Variants of a minibinder against a MazG-like protein

The target is a MazG-like nucleotide pyrophosphohydrolase family protein from the Rhizobium/Agrobacterium group.

Target sequence: MSTTTNFIAELVRAANKIDRLTTVEKYRLLERAAYTIRDMEAQLGNAIDQKAHRIAGELLTLTEMVMDGGYNVLVAQGMLEGADAIRRLRILADKKLN

Starting binder sequence: SIRAYIKLLAFSAAKLGRDGIDKLIKELKKPVEKKGKTPKEIKLFEKIVKMMEEIYEERQKIDDEDEIEEKAEKKAEEVIKELD

Nothing here was measured in a lab: every structure and every effect is a computed prediction.

1. In which direction do G20V and L28M push the starting design's binding? Prediction: downward. Binder Met28 rests against target Tyr71, which leucine only brushed, while Val20, like glycine, hardly reaches target Val73. Binder Leu16 loses Val73, but other contacts form, so the cause is unclear. The starting design remains the template, the best design so far and the basis for the next variant.

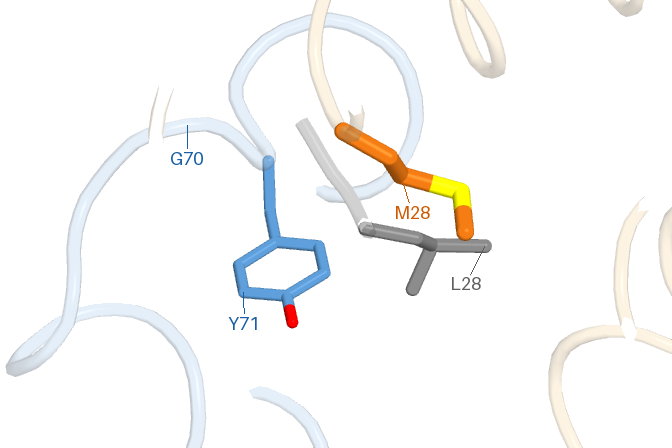
L28M beside target Gly70 and Tyr71, with the old side chain gray, the new one orange and target residues blue. In every panel, a dashed line is a polar contact in that particular model; the discussion ignores those that don't recur across predictions.

2. Judge the L9I and E69D variant: does binding drop? Prediction: no, it climbs sharply. In binder helix 1, Ile9 packs against target Leu74, which leucine only grazed. In helix 4, the shorter Asp69 keeps the salt bridges to target Lys51 and Arg54. Better hydrophobic fit may contribute, though neither mutation is tested alone. Both enter the template.

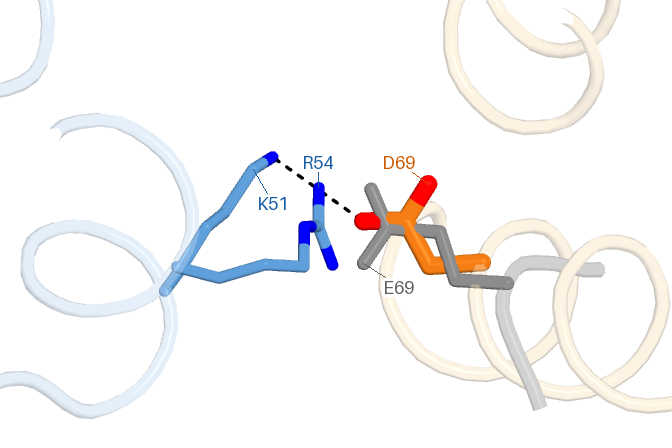
E69D with target Lys51 and Arg54.

3. Should we worry that K15M, L24F and E27Q might wreck binding? Prediction: yes, it worsens greatly. In the template, Lys15 lies against target Glu81, Leu24 against target Val73 and Leu74, and Glu27 hydrogen-bonds to the target backbone at Asn72 and Val73. The variant cannot be placed reliably on the target, so its contacts offer no explanation.

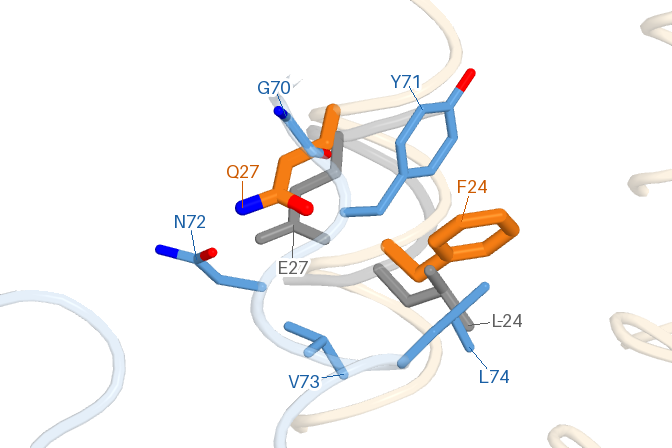
E27Q and L24F beside the target stretch from Gly70 to Leu74.

4. In which direction do S1R, A4Q and P31E push binding? Prediction: nowhere; it stays about level. Binder Arg1 gains a salt bridge to target Asp68, and Gln4 scarcely meets target Thr61. Binder Glu31 settles against target Tyr71 as binder Leu28 leaves it. Gains and losses may cancel, and the template is unchanged.

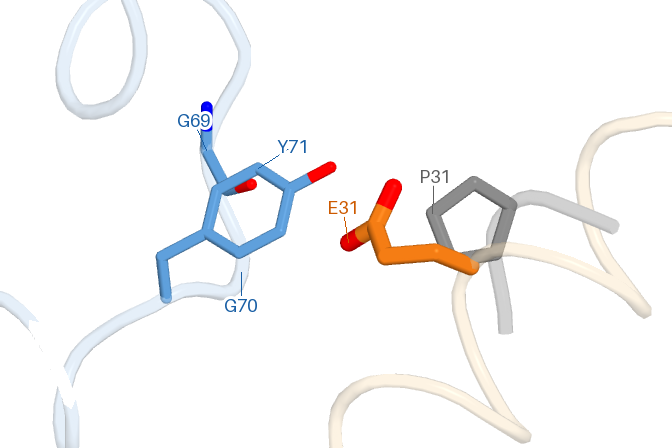
P31E near target Gly69, Gly70 and Tyr71.

5. Judge the L8V and S12A variant: does binding drop? Prediction: no, it climbs. In binder helix 1, Val8 keeps leucine's contacts with target Glu58 and Leu62 and adds Thr61. Ala12 sheds serine's hydroxyl and still just grazes target Leu74. Binder Tyr5 gains a hydrogen bond to target Asp68, so the smaller pair may let the helix seat better. Both mutations join the template.

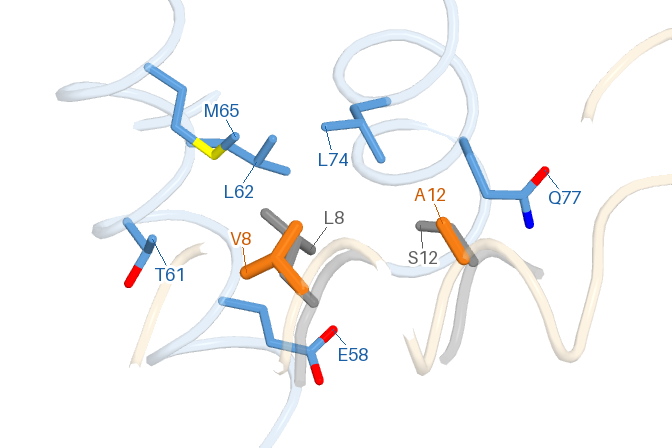
L8V and S12A with target Glu58, Thr61, Leu62, Met65, Leu74 and Gln77.

6. Is there reason to fear that E65M and D69Y spoil binding? Prediction: yes, it worsens greatly. The template's Glu65 forms a salt bridge with target Lys51, and its Asp69 with target Lys51 and Arg54. Met65 makes no lasting contact and Tyr69 only skims the surface. Removing acids that face this basic patch probably accounts for the loss.

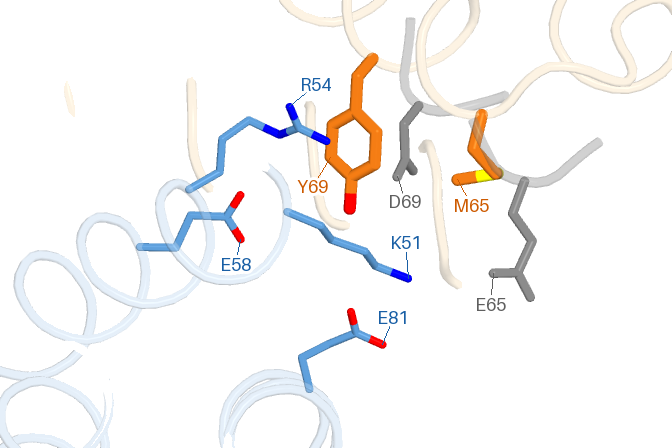
D69Y and E65M with target Lys51, Arg54, Glu58 and Glu81.

7. Which way do G20L and E27S push binding? Prediction: neither way; it roughly stays put. Binder Leu20 hardly reaches target Val73, and the short Ser27 gives up glutamate's hydrogen bonds to the target backbone. Binder Lys23 gains a salt bridge to target Asp19 and packing against Val73, which may compensate. The template stands.

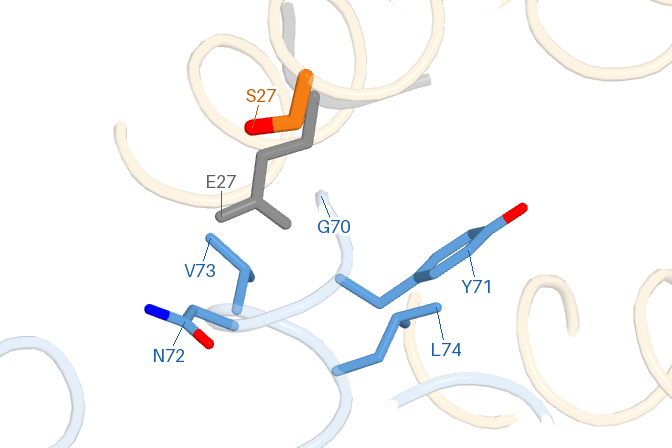
E27S beside target Gly70, Tyr71, Asn72, Val73 and Leu74.

8. Judge the F11R, L16F and D69Y variant: does binding drop? Prediction: yes, steeply. Binder Arg11 trades packing against target Arg54 for a salt bridge to Glu58, and binder Phe16 adds target Leu74. However, Tyr69 forfeits aspartate's salt bridges, and binder Val8 and Ile9 lose target Leu62 and Leu74, respectively. These losses seem to outweigh the gains.

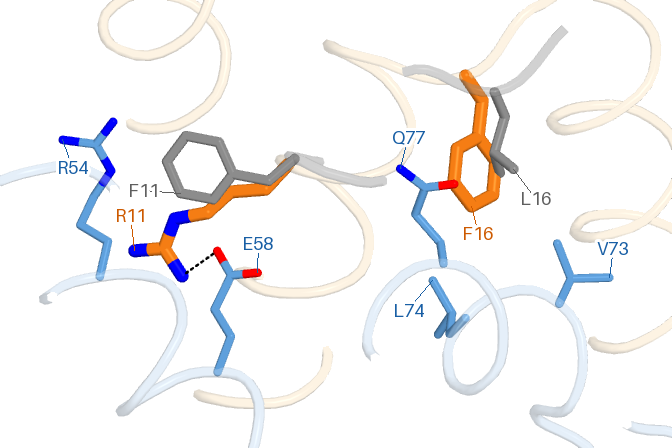
L16F and F11R with target Arg54, Glu58, Val73, Leu74 and Gln77.

9. Should we worry that K15L and E27W might wreck binding? Prediction: yes, it becomes far weaker. Hydrophobic side chains replace the lysine beside target Glu81 and the glutamate that hydrogen-bonds to the target backbone. They may suit these polar partners poorly, but no trustworthy bound arrangement emerges to confirm it.

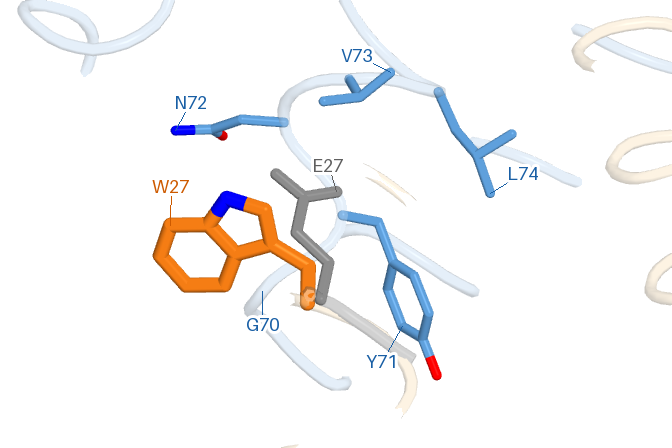
E27W, laid onto the template's pose, beside target Gly70 through Leu74.

10. In which direction do S1R, F11E and D69S push binding? Prediction: far downward. Binder Arg1 forms a salt bridge with target Glu64, replacing a backbone hydrogen bond. Glu11 puts a negative charge against target Glu58, where phenylalanine packed, and Ser69 cannot pair with target Lys51 and Arg54 as aspartate did. Added repulsion and lost attraction plausibly combine.

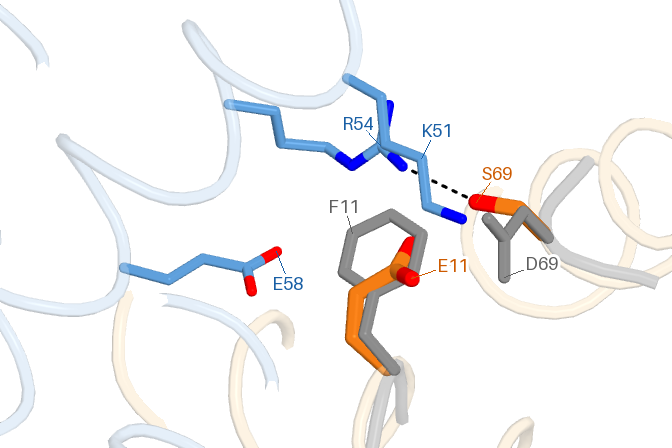
F11E and D69S with target Lys51, Arg54 and Glu58.

11. Judge the A12E and K15Q variant: does binding drop? Prediction: yes, it drops. Binder Glu12 reaches target Leu74 and Gln77 better than alanine did, but brings its charge near target Glu58 and Glu81. Binder Gln15 still lies against Glu81, without lysine's positive charge. The pair probably makes helix 1 too negative for this acidic surface.

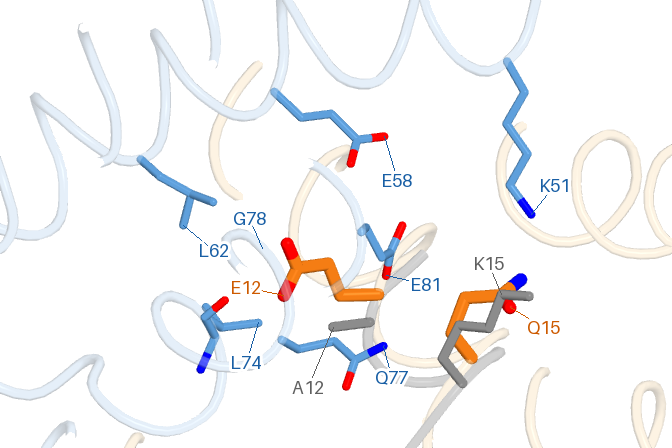
A12E and K15Q amid target residues including Lys51, Glu58, Leu74, Gln77 and Glu81.

12. Are K23F and L24Y a threat to binding? Prediction: yes, it worsens greatly. In the template's helix 2, Lys23 only brushes target Val73, while Leu24 fits against target Val73 and Leu74. Aromatic rings may be too bulky here, but the variant's position on the target is too uncertain to tell.

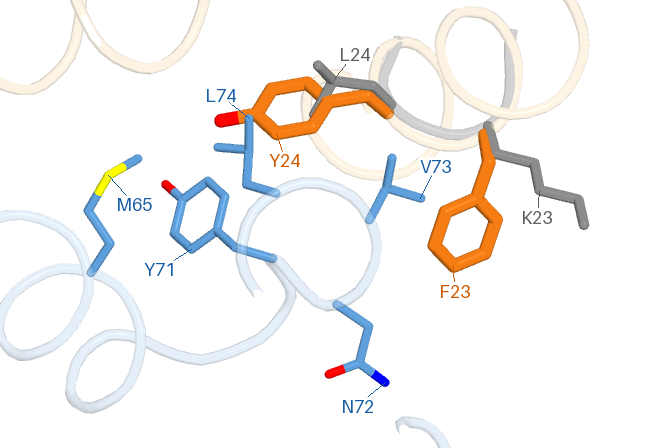
L24Y and K23F, laid onto the template's pose, near target Met65 and Tyr71 through Leu74.

13. Which way do F11W and L24V push binding? Prediction: downward. Binder Trp11 keeps target Glu58 but leaves Arg54 for Gly78 and Glu81. Binder Val24 retains leucine's partners, yet Ile9 loses target Leu74 and binder Glu27 loses its hydrogen bonds to the target backbone. The size changes may unsettle neighboring contacts.

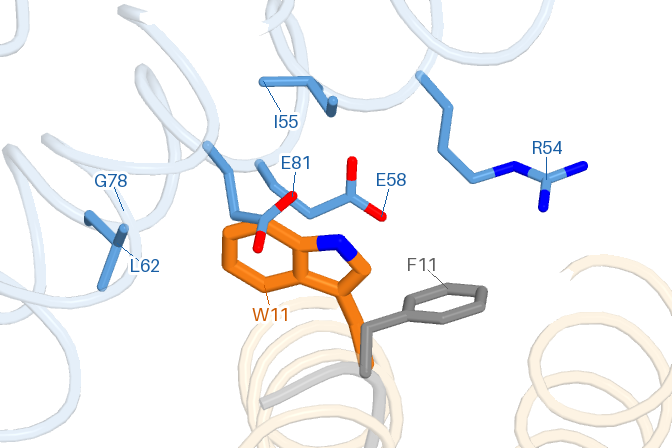
F11W with target Arg54, Ile55, Glu58, Leu62, Gly78 and Glu81.

14. Judge the V8I and E27L variant: does binding drop? Prediction: yes, by a wide margin. Binder Ile8 adds target Leu74 to valine's contacts, while the Leu27 side chain cannot hydrogen-bond. Binder Leu24 and Leu28 slip off target Val73 and Tyr71, respectively. Since variant 7 tolerates losing Glu27, extra bulk at position 8 or looser helix 2 packing may matter too.

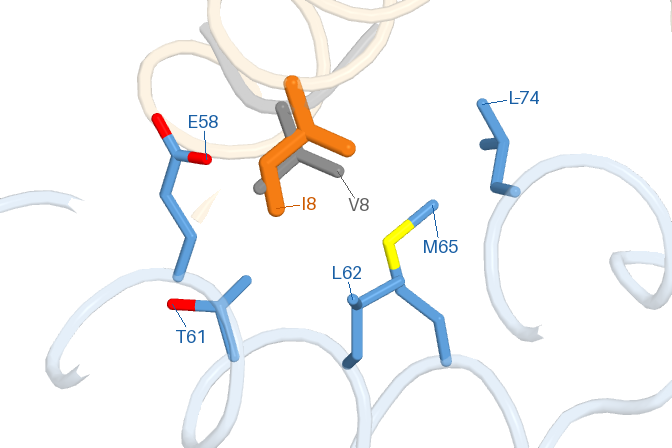
V8I with target Glu58, Thr61, Leu62, Met65 and Leu74.

15. Should we worry that A4N, K15S and L24Y might wreck binding? Prediction: yes, it falls sharply. Binder Asn4 stays on target Thr61, and Ser15 swaps contact with target Glu81 for a hydrogen bond to Gln77. Binder Tyr24 reaches target Tyr71 as binder Glu27 loses it, and Ile9 loses target Leu74. The larger ring may displace its neighbors, though its effect is not isolated.

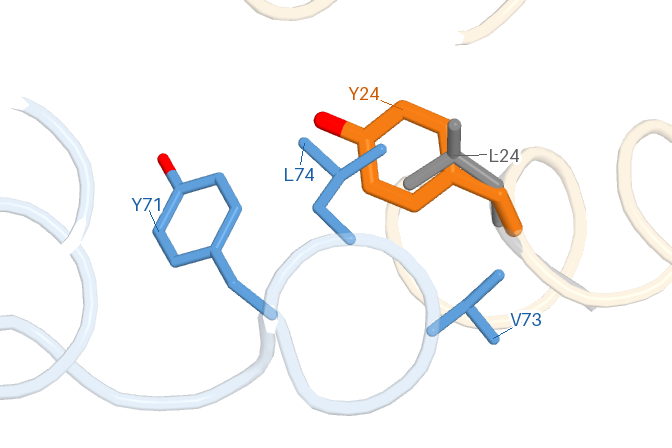
L24Y with target Tyr71, Val73 and Leu74.

16. In which direction do L28H and D69P push binding? Prediction: steeply downward. Binder His28 only grazes target Tyr71, where leucine packed, and Pro69 gives up the salt bridges to target Lys51 and Arg54. Both losses may count, and proline, lacking a backbone amide hydrogen, could also distort helix 4.

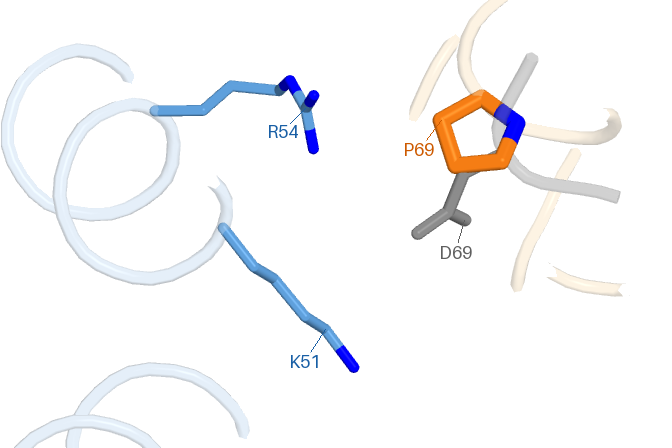
D69P with target Lys51 and Arg54.

17. Judge the G20L, P31A and M52I variant: does binding drop? Prediction: no, it climbs. Binder Leu20 and Ala31 only brush target Val73 and Tyr71, respectively, and Ile52 in helix 3, like methionine, makes no lasting target contact. The contacts do not explain the gain, though replacing glycine and proline may steady helix 2. All three mutations enter the template.

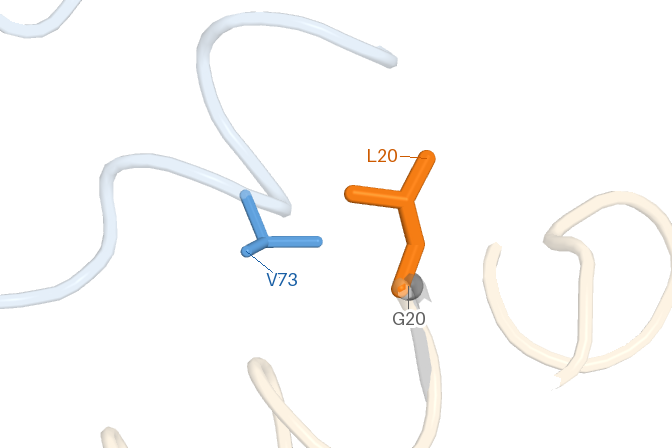
G20L beside target Val73.

Variant 17 ranks best overall and is predicted to bind far better than the start. It carries L8V, L9I, S12A, G20L, P31A, M52I and E69D.

Final binder sequence: SIRAYIKVIAFAAAKLGRDLIDKLIKELKKAVEKKGKTPKEIKLFEKIVKMIEEIYEERQKIDDEDEIDEKAEKKAEEVIKELD

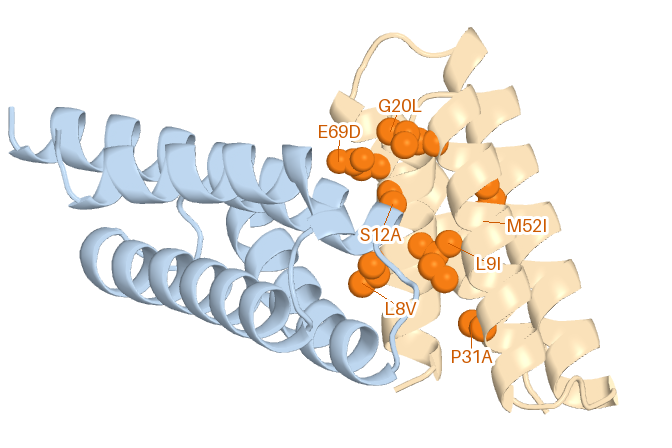
The final complex, with the target pale blue, the binder pale orange and side chains that differ from the start as orange spheres.

The predictions favor a closely fitted, largely hydrophobic face on binder helix 1, although mutations always come in groups, so preferences at single positions are inferences. Binder Ala4, Tyr5 and Val8 cover the target helix around Thr61, Leu62 and Met65, with Tyr5 hydrogen-bonding to target Asp68. Binder Ile9 meets target Leu74, Phe11 lies across target Arg54 and Glu58, and a small, neutral residue suits position 12. In the following loop and helix 2, binder Leu16, Leu24 and Leu28 supply aliphatic packing around target Tyr71, Val73 and Leu74.

Among polar contacts, the predictions favor acids at binder positions 65 and 69, facing target Lys51 and Arg54, and lysine at 15 beside target Glu81. Binder Glu27 hydrogen-bonds to the target backbone, though serine is tolerated there alongside G20L. They disfavor removing the acid at 69, replacing Lys15, adding acids at 11 or 12, and putting aromatic rings at 24, even when the variant gains contacts elsewhere.